Designing a minibinder for ribosomal protein bS6

The target is small ribosomal subunit protein bS6 from Spirochaetaceae.

Target sequence: MRTYEAACVFKAEEEKYQASREEVLKVLKELGAESIKEHDMAVRTLAYQIEGELQAHYLVFEFKMDPASAHQIEDRVKYFDDLLRILVTRQDD

Starting binder sequence: GILKVLKIAFDVPDIIKNGDVTEDEAEELILKAKQEIKKILQEMLEKGDITEEDRKRVFAASMAAIEFQLKQKFGSTIEGLFNLNQ

In silico complex, binder last:
Amino acid sequence: MRTYEAACVFKAEEEKYQASREEVLKVLKELGAESIKEHDMAVRTLAYQIEGELQAHYLVFEFKMDPASAHQIEDRVKYFDDLLRILVTRQDD
Amino acid sequence: GILKVLKIAFDVPDIIKNGDVTEDEAEELILKAKQEIKKILQEMLEKGDITEEDRKRVFAASMAAIEFQLKQKFGSTIEGLFNLNQ
Repeated sequence: MRTYEAACVFKAEEEKYQASREEVLKVLKELGAESIKEHDMAVRTLAYQIEGELQAHYLVFEFKMDPASAHQIEDRVKYFDDLLRILVTRQDD
Repeated sequence: GILKVLKIAFDVPDIIKNGDVTEDEAEELILKAKQEIKKILQEMLEKGDITEEDRKRVFAASMAAIEFQLKQKFGSTIEGLFNLNQ
């Protein structure tokens, strides 16, 4: 088990944000994430559009997961239309 | 980690935007933020925590976010500080 951060950029619309947040959270739980913390960075205006969006909701999930499973996160969520960007990184221990 | 990078990228513009900060003071804060974000991302790269491609993308996005917020307050006079090829 290692500590990971998943930096997520969601569509800003509240209903889309909440639904896609829950979808990502479900994937994390299915992959065995433990001690999940959410760091809400709020809605931000984008300097450049991402897939036609001028604003986005930034959220960082912090969790513990087996490295093999953590490497699957990005592939598991790549078709979530309301998740504009994701970056999964290992946190220093 | 990435959370720390995002905190710097979002908090520095907020401090400058909400404070009574001169253009020279803003340039100093931005330079310090740029240096700290570079340092964090370079350390993550060296530990194998991110790829070189992702380091470049996150750095560029962070600088663009800072630049955009500060153009609202100072216009284009500080534009040279945000050159993405530096």

All structures and effects here are computed, not measured, with each effect coming from a comparison of predicted interfaces.

What does alanine in place of the binder's Leu3 do, with the starting design as the reference?

Prediction: A loss of binding. Leu3, in the first helix, rests against the target's His39, Met41 and Val60. Alanine gains a backbone hydrogen bond to the target's Glu5 but loses Met41, probably because it is too short. The binder's Ile2 and Lys47 also lose the target's Leu87 and Asp92, respectively.

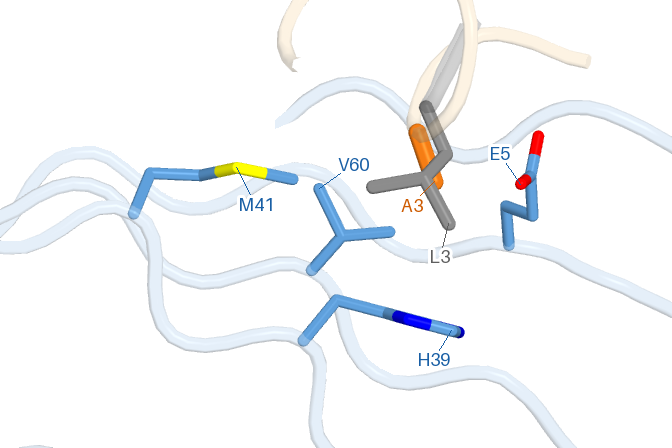
Alanine in place of Leu3, with the old side chain gray, the new one orange and the target's Glu5, His39, Met41 and Val60 blue. The close-ups each come from a single predicted structure, whose polar contacts are dashed; the description keeps to bonds found in a majority of the models.

What about glutamate in place of Phe68, in the binder's third helix?

Prediction: Binding stays about level. Phenylalanine lies against the target's Thr45 and Ala47, while glutamate keeps only Ala47. The ring's contact with Thr45 appears dispensable.

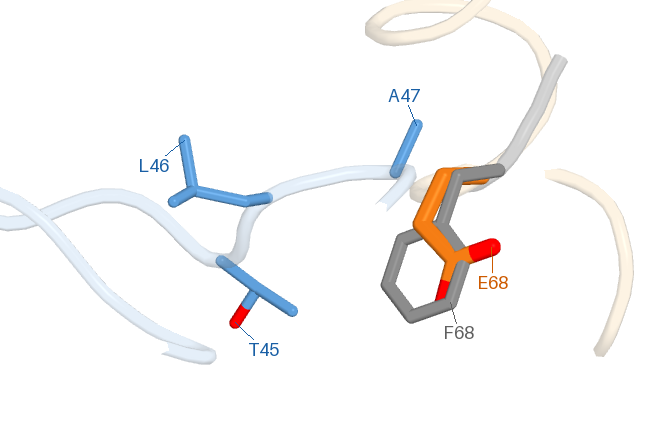
Glutamate in place of Phe68, with the target's Thr45, Leu46 and Ala47.

How does a variant with phenylalanine in place of the binder's Leu3 fare?

Prediction: No appreciable change. The ring keeps the target's His39, Met41 and Val60, and the backbone hydrogen-bonds to its Glu5. This patch of strand seems to accept either large hydrophobic side chain.

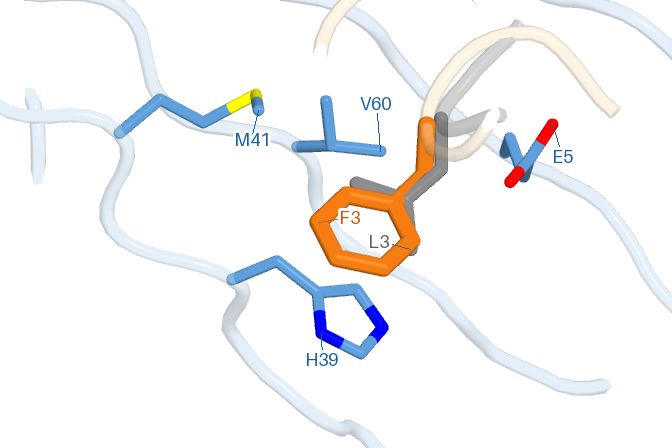
Phenylalanine in place of Leu3, with the target's Glu5, His39, Met41 and Val60.

What follows from methionine in place of Pro13, in the binder's first helix?

Prediction: A large gain in binding, and this variant becomes the reference. Neither residue touches the target steadily, so direct contacts do not explain it. Proline lacks the backbone NH that helical hydrogen bonding needs, and replacing it may steady the helix carrying the binder's Phe10 and Asp14.

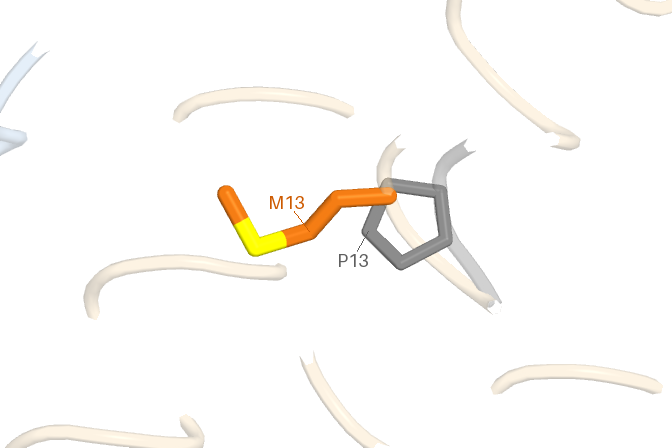
Methionine in place of Pro13, with no target residue near enough to draw.

With Met13 carried forward, what does leucine in place of the binder's Ile50 do?

Prediction: Binding is much the same. Isoleucine, in a loop, sits against the target's Thr89, whereas leucine only grazes Thr89 and Leu87. A backbone hydrogen bond between the binder's Asp49 and the target's Arg90 also disappears, at little apparent cost.

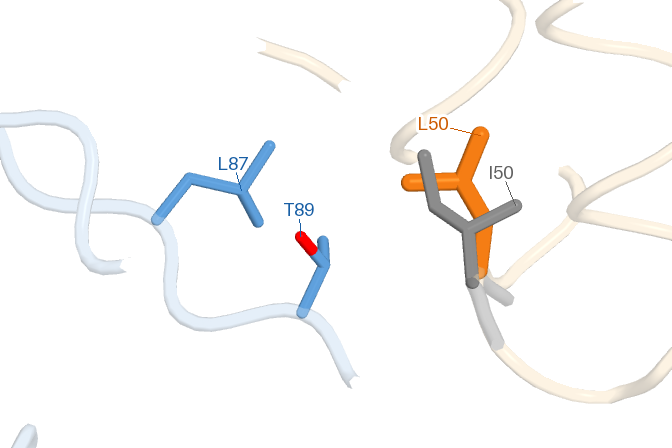
Leucine in place of Ile50, with the target's Leu87 and Thr89.

What is the effect of tyrosine in place of the binder's Phe68?

Prediction: The change is predicted to diminish binding. Both rings meet the target's Thr45 and Ala47, so the contacts leave the cost of the added hydroxyl unexplained.

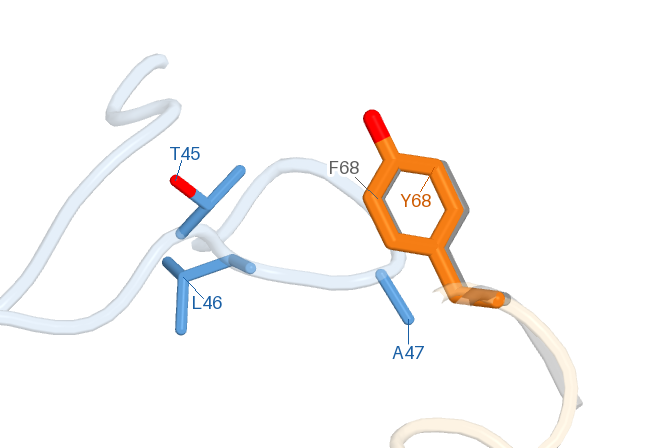
Tyrosine in place of Phe68, with the target's Thr45, Leu46 and Ala47.

What happens with serine in place of the binder's Leu3?

Prediction: Binding weakens. Serine adds a hydrogen bond to the target's Glu5 but gives up Met41, and the binder's Ile2 slips off the target's Leu87. The polar bond apparently cannot repay the lost hydrophobic packing.

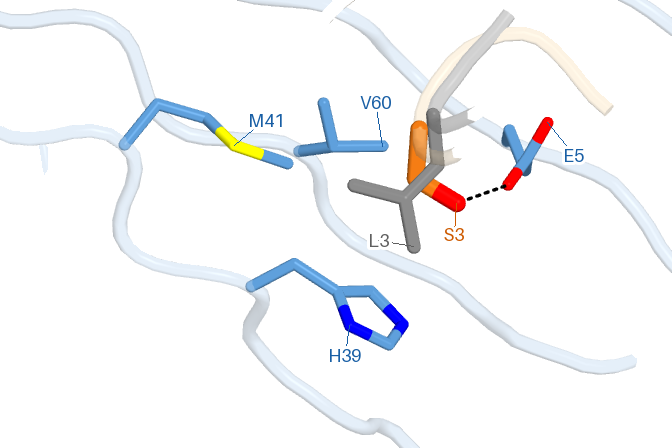
Serine in place of Leu3, with the target's Glu5, His39, Met41 and Val60.

How does arginine in place of the binder's Phe68 compare?

Prediction: This variant shows a predicted loss. Arginine keeps the target's Ala47 and hydrogen-bonds to its Leu46 backbone, but leaves Thr45. Glutamate left Thr45 without penalty, so arginine's length or positive charge may be responsible.

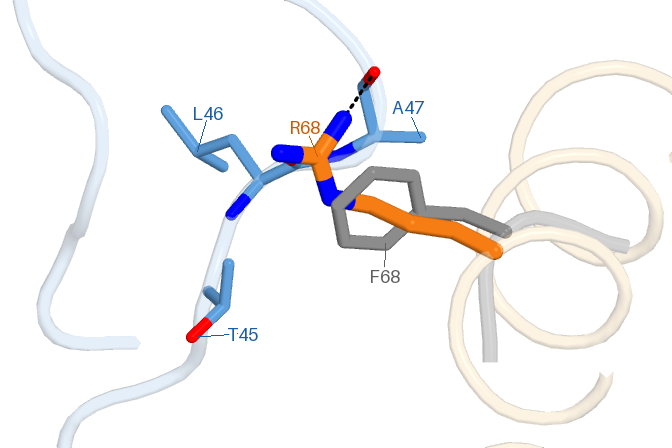
Arginine in place of Phe68, with the target's Thr45, Leu46 and Ala47.

What about tyrosine in place of Leu6, in the binder's first helix?

Prediction: Binding is diminished. Leucine only brushes the target's Ala7, Met41 and Val60, while tyrosine presses against Ala7, Tyr58 and Val60. However, the binder's Ile2 loses the target's Thr89, and its Lys47 and Asp49 lose their hydrogen bonds to the target's Arg90. The bulky ring may shift how the binder sits.

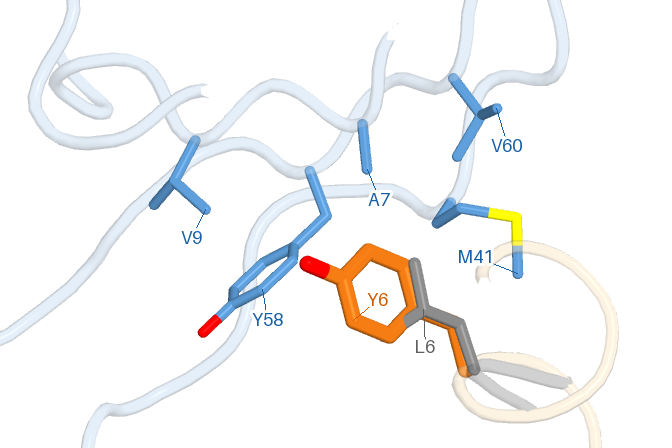
Tyrosine in place of Leu6, with the target's Ala7, Val9, Met41, Tyr58 and Val60.

What does glutamine in place of the binder's Leu3 do?

Prediction: A loss relative to the reference. Glutamine hydrogen-bonds to the target's His39 but misses Met41, and the binder's Ile2 again leaves the target's Leu87. New contacts farther away, including a salt bridge from the binder's Lys47 to the target's Asp93, do not compensate. Length without hydrophobic character seems insufficient here.

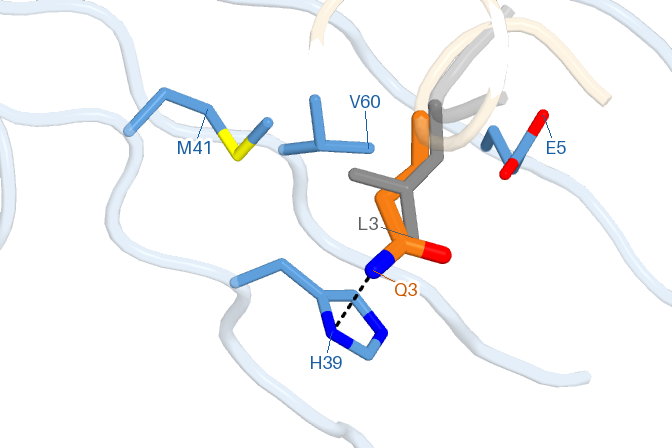
Glutamine in place of Leu3, with the target's Glu5, His39, Met41 and Val60.

How does glutamate in place of Gly1, at the binder's N-terminus, fare?

Prediction: Binding drops sharply. Glycine has only marginal contact with the target's Glu5 and Gln91. Glutamate lies against both, putting its negative charge beside that of Glu5, so repulsion is a likely cause.

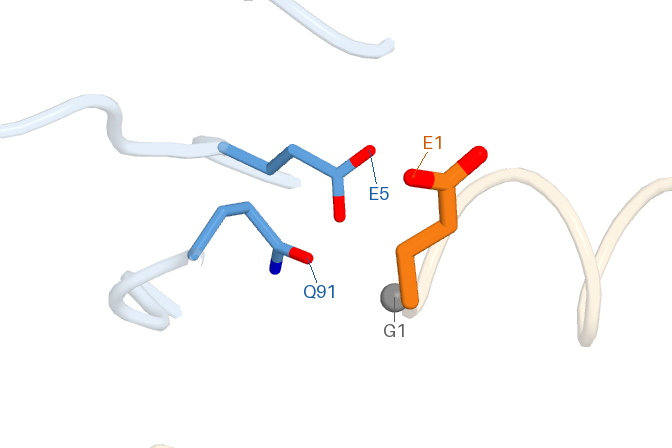
Glutamate in place of Gly1, with the target's Glu5 and Gln91.

What follows from isoleucine in place of Lys7, in the binder's first helix?

Prediction: A large loss of binding. Both side chains merely skim the target's Met41. The binder's Asp49 loses its backbone bond to the target's Arg90, but that also happened with leucine at position 50 without penalty. The contacts do not account for a loss this size.

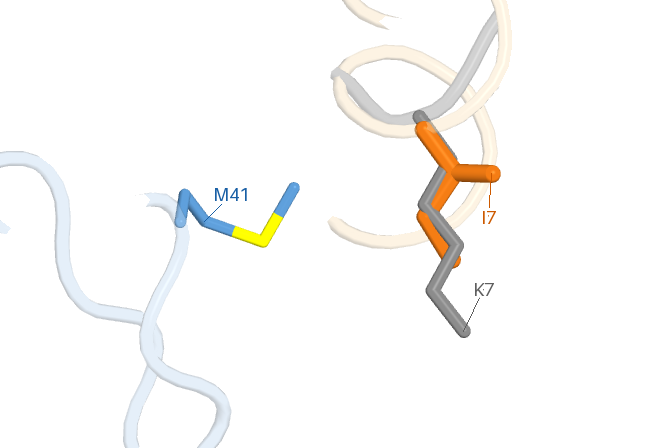
Isoleucine in place of Lys7, with the target's Met41.

What is the effect of phenylalanine in place of Asp49, in a binder loop?

Prediction: The change is predicted to boost binding, and it joins Met13 in the reference. Aspartate forms a salt bridge with the target's Arg90. Phenylalanine gives that up, keeps the backbone hydrogen bond and spreads across Arg90, Gln91 and Asp92. Broader packing and the removal of a negative charge near Asp92 may outweigh both the lost bridge and the loss of the binder's Lys47 hydrogen bond to Arg90.

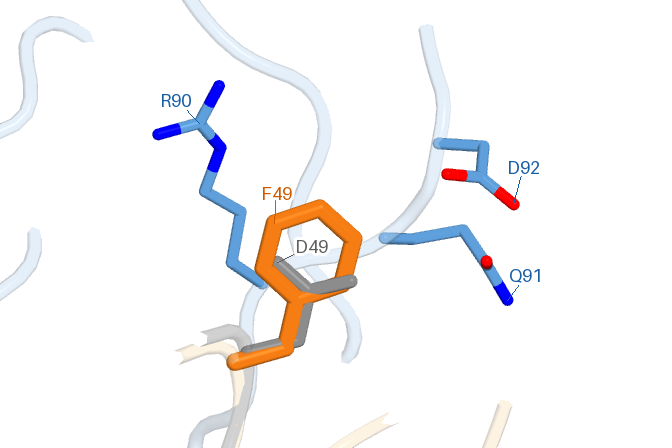
Phenylalanine in place of Asp49, with the target's Arg90, Gln91 and Asp92.

What happens with tyrosine in place of the binder's Phe49?

Prediction: Binding holds roughly steady, and phenylalanine stays. Tyrosine keeps the same contacts and adds a hydrogen bond to the target's Asp92. The ring seems to matter more than the hydroxyl.

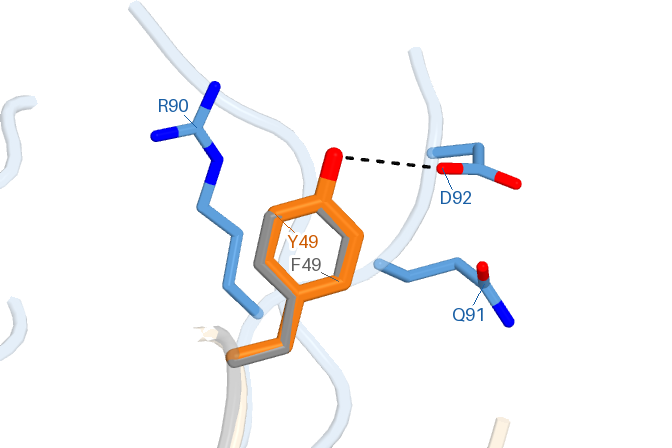
Tyrosine in place of Phe49, with the target's Arg90, Gln91 and Asp92.

What does alanine in place of the binder's Leu3 do now that Met13 and Phe49 are present?

Prediction: Binding is again diminished. Alanine loses the target's Met41, while the binder's Ile2 and Ala64 lose the target's Leu87 and Tyr48, respectively. The preference for hydrophobic bulk appears to persist.

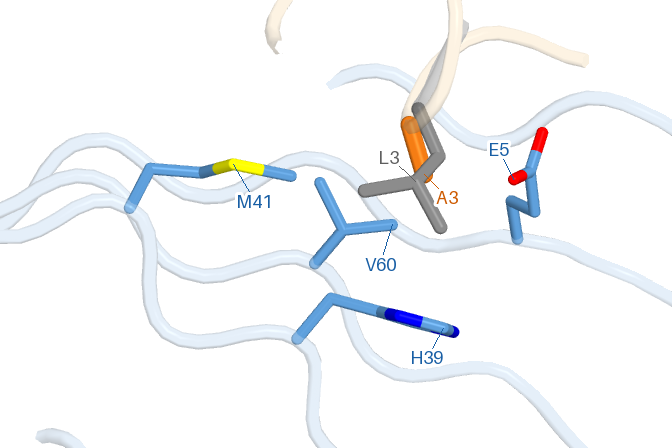
Alanine in place of Leu3, with the target's Glu5, His39, Met41 and Val60.

How does alanine in place of Glu28, in the binder's second helix, compare?

Prediction: Neither a clear gain nor a clear loss. This fits a position where neither residue makes lasting contact with the target.

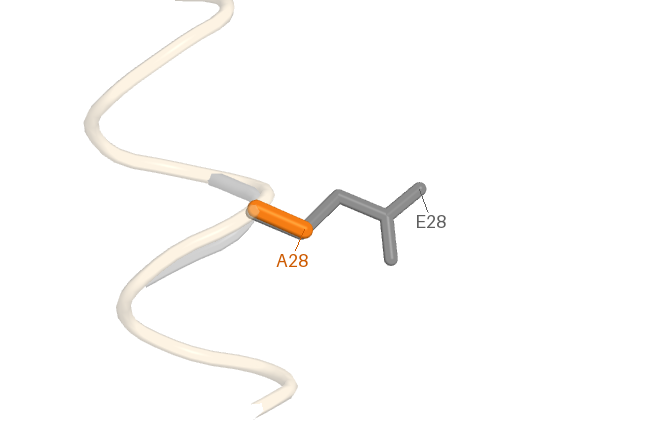
Alanine in place of Glu28, with no target residue near enough to draw.

What about threonine in place of Val12, in the binder's first helix?

Prediction: Binding is essentially unchanged. These similarly shaped residues both lack steady target contact. The binder's Ala64 loses the target's Tyr48, apparently with little consequence.

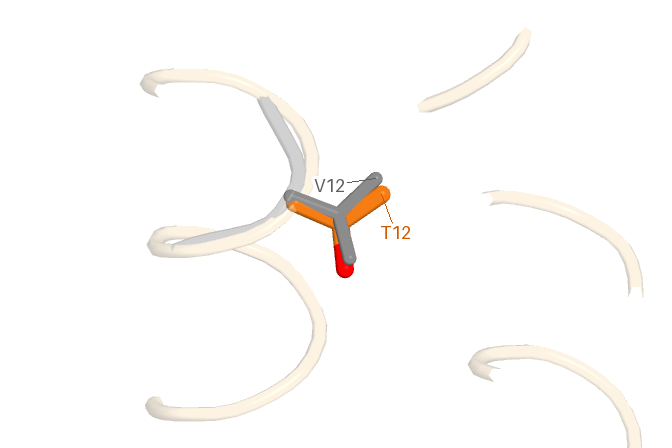
Threonine in place of Val12, with no target residue near enough to draw.

The best design carries methionine in place of Pro13 and phenylalanine in place of Asp49. It shows a large predicted gain over the start, and its interface is modelled with confidence.

Final binder sequence: GILKVLKIAFDVMDIIKNGDVTEDEAEELILKAKQEIKKILQEMLEKGFITEEDRKRVFAASMAAIEFQLKQKFGSTIEGLFNLNQ

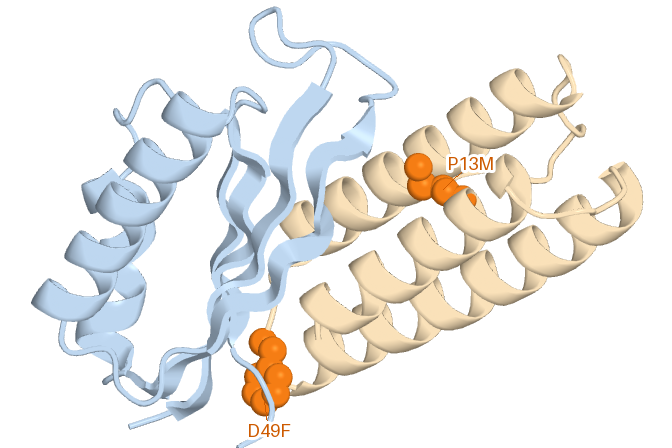
The final complex, with the target pale blue, the binder pale orange and the changed side chains as orange spheres.

For this target, the predictions favor hydrophobic packing along its strands. Binder position 3 needs a large hydrophobic side chain, leucine or phenylalanine, that reaches the target's Met41 as well as His39 and Val60. Position 49 favors an aromatic ring across the target's Arg90, Gln91 and Asp92, and position 13 favors methionine over proline. Position 68, beside the target's Ala47, accepts phenylalanine or glutamate.

Other modelled contacts are untested by substitution. The binder's Ile2 meets the target's Glu5, Leu87 and Thr89, and its Phe10 meets the target's Met41, Arg44 and Tyr58. The binder's Asp14 and Lys47 form salt bridges with the target's Arg44 and Asp92, respectively.

The predictions argue against small or polar residues at binder position 3, tyrosine at 6, and tyrosine or arginine at 68. They weigh most heavily against isoleucine at 7 and against glutamate at 1, next to the target's Glu5.